Designing a minibinder against oligoribonuclease

Oligoribonuclease is the enzyme that breaks very short RNA fragments into single nucleotides. The site in question combines a hydrophobic patch, bordered by acidic side chains, with a positively charged region built largely from a loop.

The target sequence: MPAEQNLIWVDLEMTGLVPEEHRVIEIATIVTDSALNELAQGPVLAIHQSDAELSKMDEWNVNTHTGSGLVDRVKSSGLDEGAAVSETLAFLKEWVSAGASPMCGNSICQDRRFMARHMPELEAYFHYRNLDVSTLKILANLWRPDLPRAPKTGTHQALEDIRESIVELRHYREHFIRVN

The starting binder, 67 residues long: QLEKFLELRVQYLIRRDMYEDEVDVILWKAEQDGSGLDSKTQAKLKKAREMFEKLAKKIFEKMEALQ

A model of the two together, with the target as the first chain:
């Protein structure tokens, strides 16, 4: 059910670091309430890309995405970018009104640059602001270098990466931010 | 070209940050299971460093080609 303060969490996987040269190959979303309780898991979509686009991946991307099985899913996927946008928007509309949620995630500005270039209709569904957990990581490193390390698993699985960002934000709420 | 050189520098910085994050993951996991800096953990750190150095080297080679 849509609620005024529900939050959309996003993770994208890409063929590289440059939006002008590289493409999105996976998108996943999770919706939480304002207390960071998971309300719904969105579709996890591998987005088809040509062999020419996939050949632009460097060794790190090849190893990571082949090792996770994402390359095989991308090659066999019947979804183009437009279809992935449509399926993702159909999910988001059930939980969050247009423009109501910032884009939430870790280093989310990079994801947003790719989305703005390649999936502009989806990018426009978010409020223009970001909720970037990496901002809190930066502040914690500057002001509380003694803070215990947030739990990390480093799986490079889209849903698990999203859940890790949510856990990281809960860690900062518990140990770094004064909410009273 | 200056624009291309600056883009390569941004790519380098992103790769460095990703490498540092990977080191944090390796160290956190070692702390959780009590292994510390055993030979298995040291091997993982070495592998992460070598991958970053390969990527950085390719970026620097592209920068040199622009001069």
């Amino acid at each position: 059910m849509p609620a005024e303060q529900n939050l959309i969490w996003v993770d994208l996987e890409m063929t590289g670091l440059v939006p002008e040269e590289h493409r999105v190959i996976e998108i996943a979303t999770i919706v939480t309430d304002s207390a960071l309780n998971e309300l719904a898991q969105g579709p996890v979509l591998a987005i088809h890309q040509s062999d020419a686009e996939l050949s632009k991946m460097d060794e790190w991307n090849v190893n990571t995405h082949t090792g996770s099985g994402l390359v095989d899913r991308v090659k066999s996927s019947g979804l183009d970018e437009g279809a992935a946008v449509s399926e993702t928007l159909a999910f988001l509309k059930e939980w969050v009104s247009a423009g109501a949620s910032p884009m939430c995630g870790n280093s989310i500005c990079q994801d947003r640059r790719f989305m703005a270039r390649h999936m502009p209709e989806l990018e426009a569904y978010f409020h223009y602001r970001n909720l970037d957990v990496s901002t809190l990581k930066i502040l914690a490193n500057l002001w509380r270098p003694d803070l215990p390390r947030a739990p990390k698993t480093g799986t490079h699985q889209a849903l698990e990466d999203i859940r890790e960002s949510i856990v990281e934000l809960r860690h900062y709420r518990e140990h770094f931010i004064r909410v009273n | 070209q200056l624009e291309k050189f600056l883009e390569l520098r941004v790519q380098y910085l992103i790769r460095r940050d990703m490498y540092e994050d990977e080191v944090d993951v390796i160290l956190w996991k070692a702390e959780q299971d009590g292994s510390g800096l055993d030979s298995k953990t040291q091997a993982k750190l070495k592998k992460a460093r070598e991958m970053f150095e390969k990527l950085a080297k390719k970026i620097f080679e592209k920068m040199e080609a622009l001069q």

Binder helix 1 runs past target L17, V18 and W60 toward target K137 and the loop from R149 to G154. Helix 2 meets target D58, E59 and W60. All structures and binding outcomes here are computed, and none is measured. Each mutant is made from the incumbent, the best design so far, and edits always refer to binder residues.

1. Binder D21 forms a salt bridge with target K137, and V25 rests against target K152 and G154. Would you expect D21N with V25A to loosen the binder's hold? Result: No, the predicted hold is about the same, and the incumbent stays. N21 hydrogen-bonds to K137, A25 only grazes the loop, and binder K29 loses its hydrogen bond to the backbone of target T153. These lighter contacts appear to be enough.

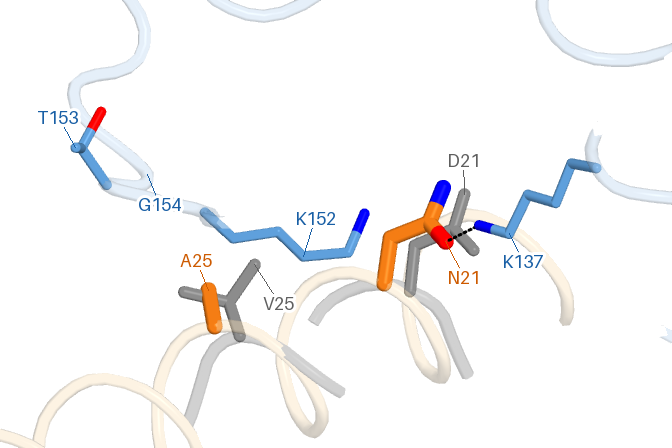
V25A and D21N, with old side chains in gray, new ones in orange, and target K137, K152, T153 and G154 in blue. The close-ups each come from a single predicted structure, whose polar contacts are dashed; the discussion ignores those that don't recur across predictions.

2. Binder V10 and D17 have no stable target contact, while K29 touches target T153 and hydrogen-bonds to its backbone. What do V10L, D17E and K29P mean for binding? Result: Greatly reduced predicted binding. The mutant cannot be placed reliably on the target, so there are no contacts to show which edit or combination is responsible.

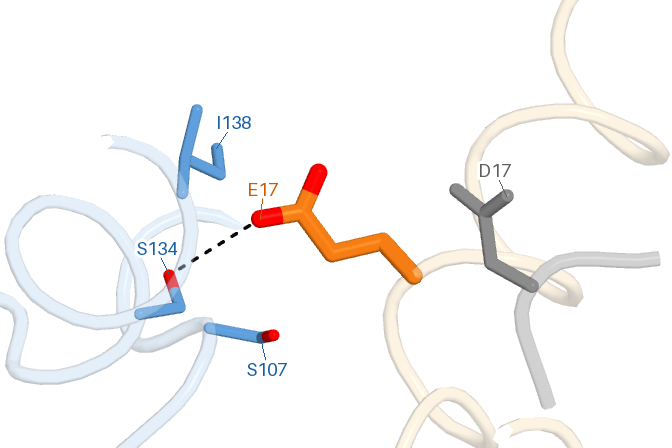
D17E, shown with target S107, S134 and I138.

3. Binder D24 pairs with target R149, and M51 lies against target E59 and W60. Do D24Y and M51H make this a weaker binder? Result: Yes, it is predicted to be far weaker. No dependable bound arrangement emerges. Losing an acid beside arginine could hurt, as could replacing flexible methionine with a polar ring beside tryptophan.

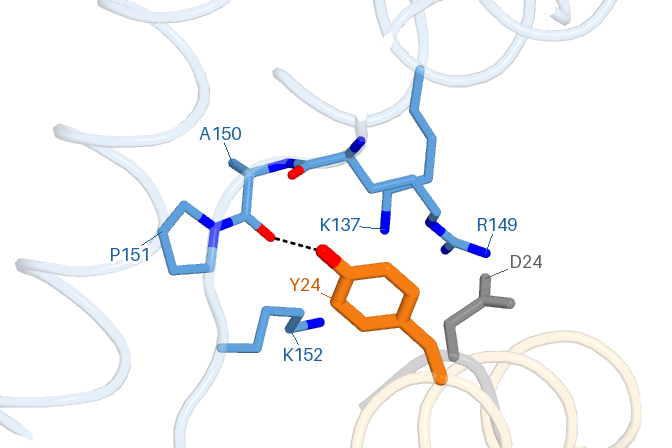
D24Y, shown with target K137, R149, P151 and K152.

4. Binder R15 touches target L17 and forms a salt bridge with target D58, while K29 holds target T153. How does the mutant with R15S and K29Y fare against the incumbent? Result: It fares far worse in the prediction. Its position on the target is uncertain. Serine has neither arginine's reach nor its charge, a plausible cost, though K29Y may contribute.

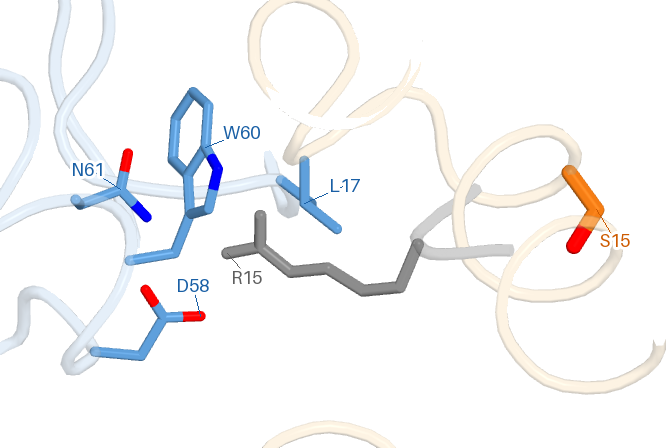
R15S, overlaid on the earlier design's pose, with target L17, D58, W60 and N61.

5. Binder D24 pairs with target R149, K29 holds target T153, and L55 sits against target D58 and W60. Is binding better after D24H, K29E and L55I, or not? Result: Not better; it is predicted to be far worse. No convincing complex forms. Removing the acid at 24 is again a suspect, but the charge reversal at 29 and the altered branching at 55 cannot be ruled out.

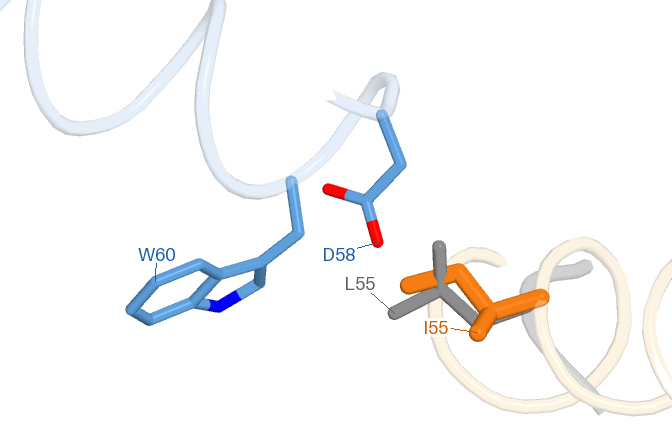
L55I, shown with target D58 and W60.

6. Binder R15 engages target L17 and D58, E22 brushes target W60, and V25 meets target K152 and G154. Which binds more tightly, the incumbent or the mutant with R15E, E22D and V25N? Result: The incumbent, by a wide predicted margin. The mutant has no reliable placement. Glutamate at 15 would face the like charge of D58, so repulsion may be part of the explanation.

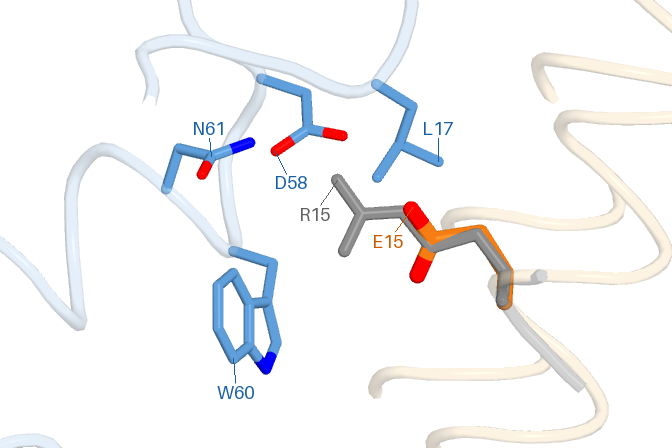
R15E, overlaid on the earlier design's pose, with target L17, D58, W60 and N61.

7. Binder V25 contacts target K152 and G154, whereas K58 has no lasting partner. Would you expect V25A with K58Q to loosen the hold? Result: No, the modelled hold is essentially unchanged, and neither edit is kept. A25 still meets K152, and Q58 stays unengaged. Binder L27 gains contact with target R149, perhaps offsetting the loss of binder K29's hydrogen bond to target T153.

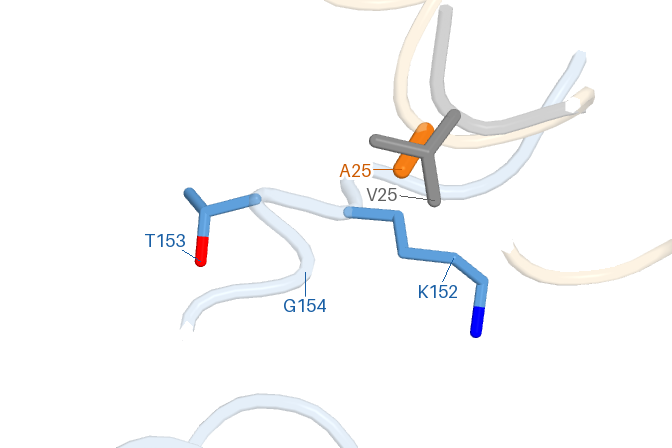
V25A, shown with target K152, T153 and G154.

8. Binder V10 makes no consistent contact, and V25 leans on target K152 and G154. What is the binding consequence of V10L with V25A? Result: Enhanced predicted binding, and this mutant becomes the incumbent. L10 grazes target R113, while binder E7 gains a salt bridge to R113 and contact with target V18. A25 and binder D24 both touch K152, though binder K29 loses its backbone hydrogen bond. Earlier V25A mutants made no headway, so L10 may help by settling E7, but it is not tested alone.

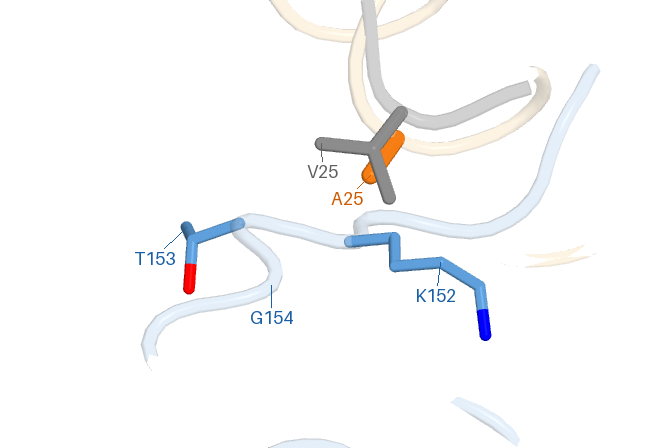
V25A beside target loop residues K152, T153 and G154.

9. Binder K54 forms a salt bridge with target E59, and L55 contacts target D58 and W60. Do K54Y and L55M make this a weaker binder? Result: Yes, weaker as modelled. Y54 touches E59 without a charge pair, and M55 keeps D58 but loses W60. Binder W28 also loses target K152. These losses apparently outweigh new contacts from binder I14 to target Q110 and from binder E31 to target R149.

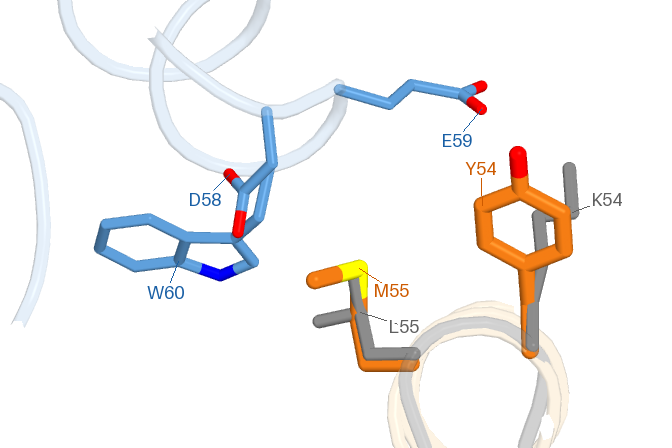
L55M and K54Y, shown with target D58, E59 and W60.

10. Binder D21 pairs with target K137, while K40 and M63 have no regular target partners. Is binding better after D21N, K40A and M63I, or not? Result: Not better; predicted binding is about the same, so the incumbent stands. A40 and I63 remain unengaged. N21 again hydrogen-bonds to K137, suggesting that a neutral amide can stand in for the acid here.

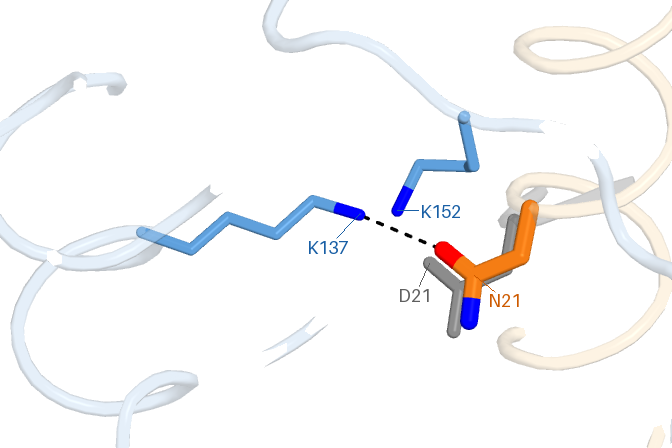
D21N, shown with target K137 and K152.

11. Binder R15 now lies against target L17 and W60 while pairing with D58, and binder L27 skims target R149. How does the mutant with R15L and L27D fare against the incumbent? Result: It is predicted to fare worse. L15 retains only a faint touch on L17, D27 forms no salt bridge with R149, and binder E7 loses target V18. Leucine probably cannot replace arginine's combination of a long stem and a charged tip.

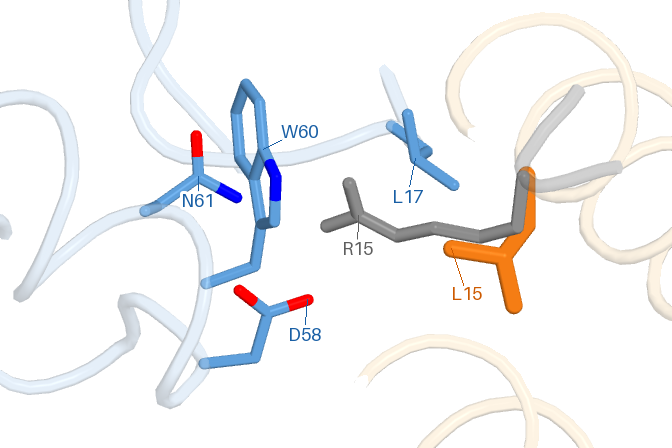
R15L, shown with target L17, D58, W60 and N61.

12. Neither L6 nor R16 of the binder keeps contact with the target. Which binds more tightly, the incumbent or the mutant with L6E and R16Q? Result: Neither; they look equivalent in the prediction, and the incumbent remains. E6 and Q16 also find no partners, which likely explains why the shift in charge matters so little.

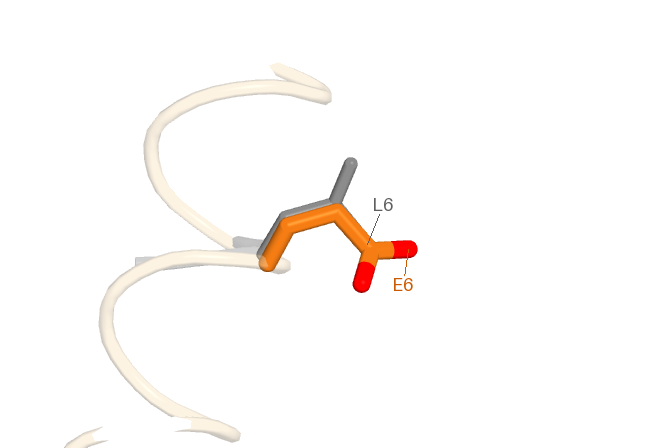
L6E, with no target residue near enough to be drawn.

13. Binder D21 pairs with target K137, A25 rests on target K152, and E31 lightly touches target R149. Would you expect D21E, A25D and E31S to loosen the hold? Result: Yes, the predicted hold loosens. D25 gains salt bridges to R149 and K152, but E21 scarcely meets K137, S31 is unengaged, and binder D24 loses contact with K152. The new charge pairs seem not to repay the disruption of existing contacts.

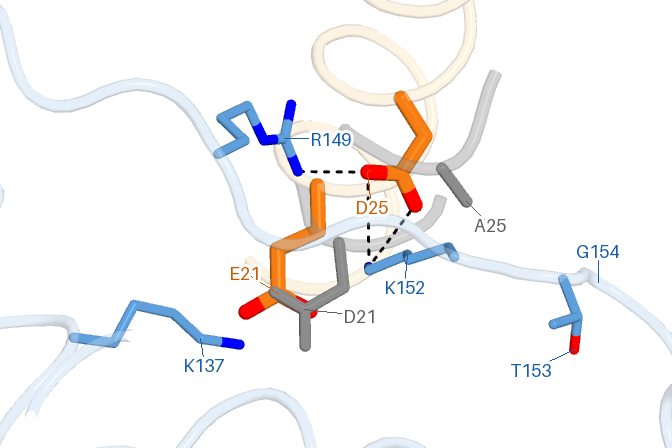
A25D and D21E, shown with target K137, R149 and K152.

14. Binder A25 sits against target K152, and M51 against target E59 and W60. What do A25W and M51Y mean for binding? Result: Sharply reduced predicted binding. No trustworthy bound structure results. Both edits put large, rigid rings where smaller side chains already touch the target, so crowding at either position is a reasonable guess.

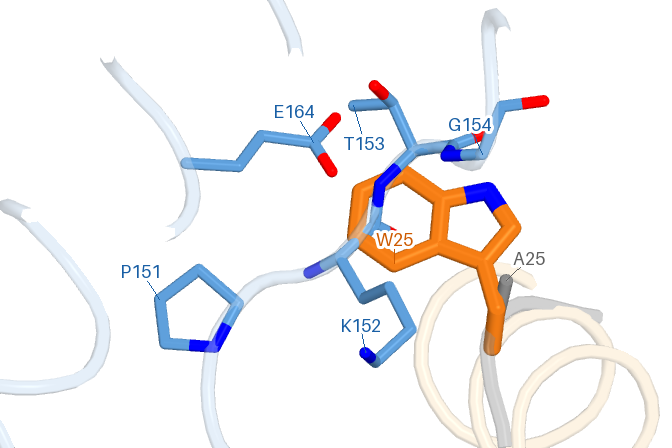
A25W, overlaid on the earlier design's pose, with target P151, K152, T153, G154 and E164.

15. Binder E7 touches target V18 and pairs with target R113, while L55 contacts target D58 and W60. Do E7I and L55Y make this a weaker binder? Result: Yes, much weaker as computed. Where the mutant would sit is unclear. Isoleucine cannot keep the salt bridge, and tyrosine may be too bulky beside W60, but their effects cannot be separated.

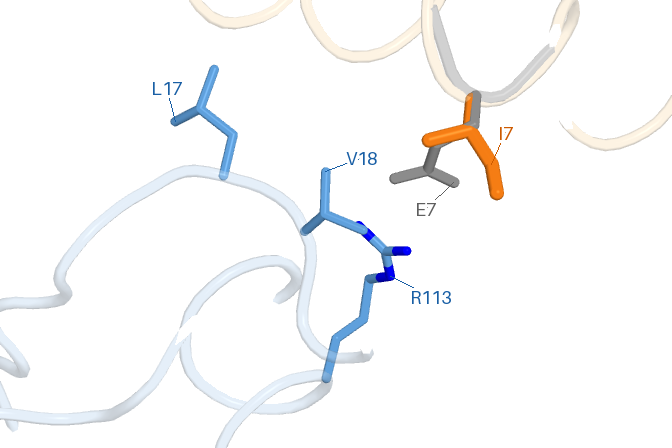
E7I, overlaid on the earlier design's pose, with target L17, V18 and R113.

16. Binder F5 has no stable contact, E22 brushes target W60, and K54 lies against target E59 in a salt bridge. How does the mutant with F5L, E22D and K54R fare against the incumbent? Result: It is predicted to fare better, and all three edits carry forward. D22 hydrogen-bonds to target H156, R54 keeps the E59 salt bridge, and L5 remains unengaged. The new hydrogen bond or arginine's broader charged tip could help, though no edit earns individual credit.

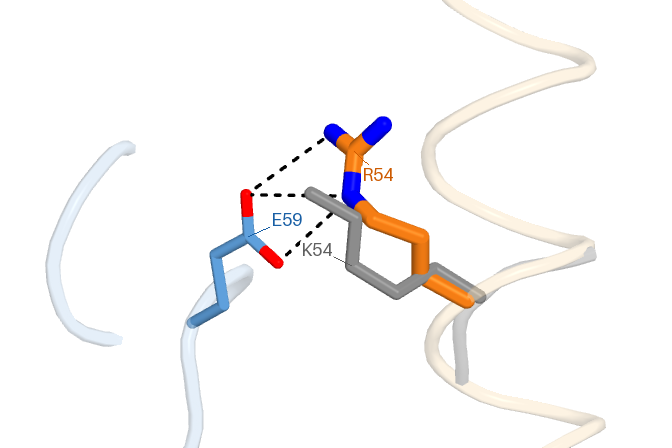
K54R, shown with target E59.

17. In the incumbent, neither Q1, in a loop, nor K29, in helix 1, keeps a target contact. Is binding better after Q1N and K29P, or not? Result: Better, yes, as modelled, and this mutant becomes the incumbent. N1 stays unengaged and P29 grazes target K152. Binder D24 gains a salt bridge to target K137 and binder W28 reaches target T153, while D22 loses its bond to target H156. Proline may reshape the helix to suit the target loop. K29P also appears in mutant 2, so its effect may depend on the surrounding sequence.

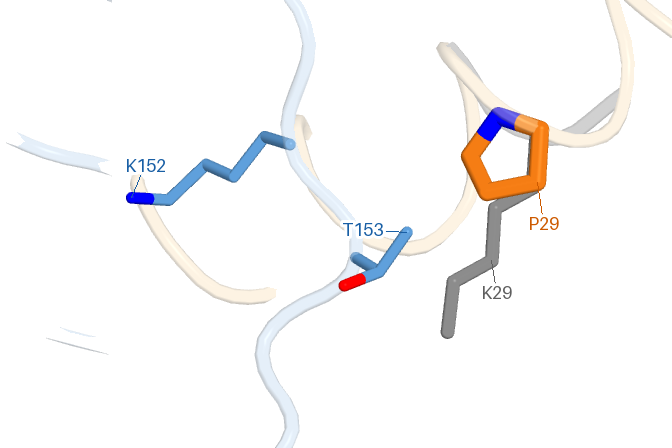
K29P, shown with target K152 and T153.

18. Binder A25 now touches target K152 and T153, and R54 pairs with target E59. Which binds more tightly, the incumbent or the mutant with A25P and R54K? Result: The incumbent is predicted to. P25 keeps only K152, while K54 preserves the salt bridge. Binder W28 gains contacts with target P145 and D146, and D21 shifts its packing from target K152 to K137. However, binder D24 loses its bridge to K137, and L27 loses target R149. A second proline may distort helix 1, though R54K could share the blame.

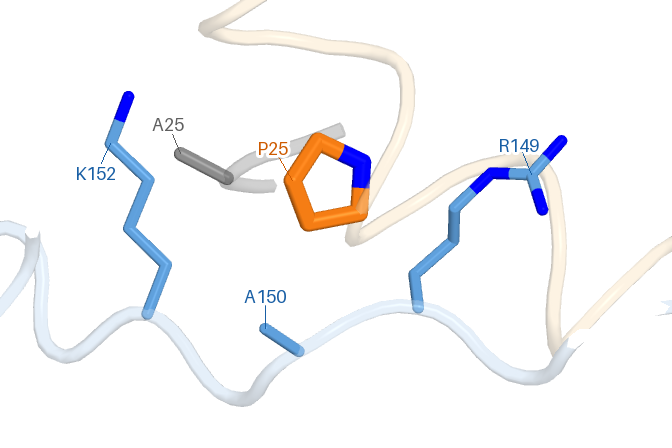
A25P, with the old binder overlaid on the new pose beside target R149, A150 and K152.

The best design overall is mutant 17, which carries Q1N, F5L, V10L, E22D, V25A, K29P and K54R. It is predicted to bind far better than the starting binder, and its interface is modelled with confidence.

Its sequence: NLEKLLELRLQYLIRRDMYEDDVDAILWPAEQDGSGLDSKTQAKLKKAREMFERLAKKIFEKMEALQ

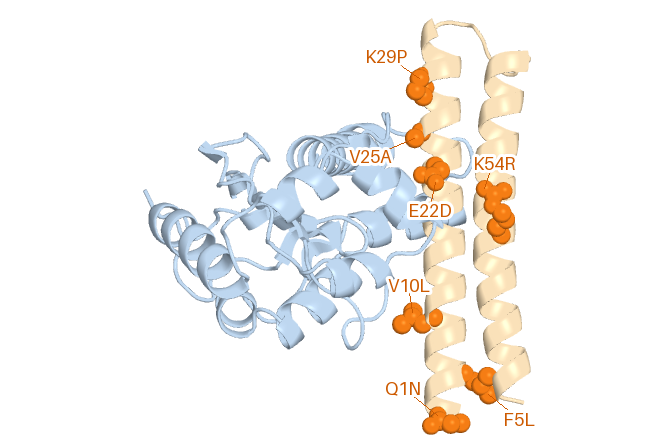
The whole final complex, with the target in pale blue, the binder in pale orange and side chains that differ from the start as orange spheres.

So what does this target want? Around its hydrophobic patch, the predictions favor close packing edged with complementary charges. Binder Q11 and I14 cover target L17, with Q11 also reaching V18, while the nonpolar binder residues M18, M51 and L55 gather around target W60. Beside them, the favored pattern is an acid at binder position 7 for target R113, arginine at 15 for target D58, and a positive side chain at 54 for target E59.

At the basic region, the predictions favor aspartate at binder position 24, pairing with target K137 and R149, and a short polar residue, aspartate or asparagine, at 21. Binder W28 spreads its ring along the target loop, L27 and E31 support the contact with target R149, and a small residue such as alanine suits position 25. Proline at 29 fits the final sequence but may not transfer to others.

The predictions argue against removing the charges at binder positions 7, 15, 24 and 54, placing aromatic rings at 25, 51 or 55, or adding a second proline at 25. Each of these warnings comes from combined edits, so the cost of any single change remains an inference.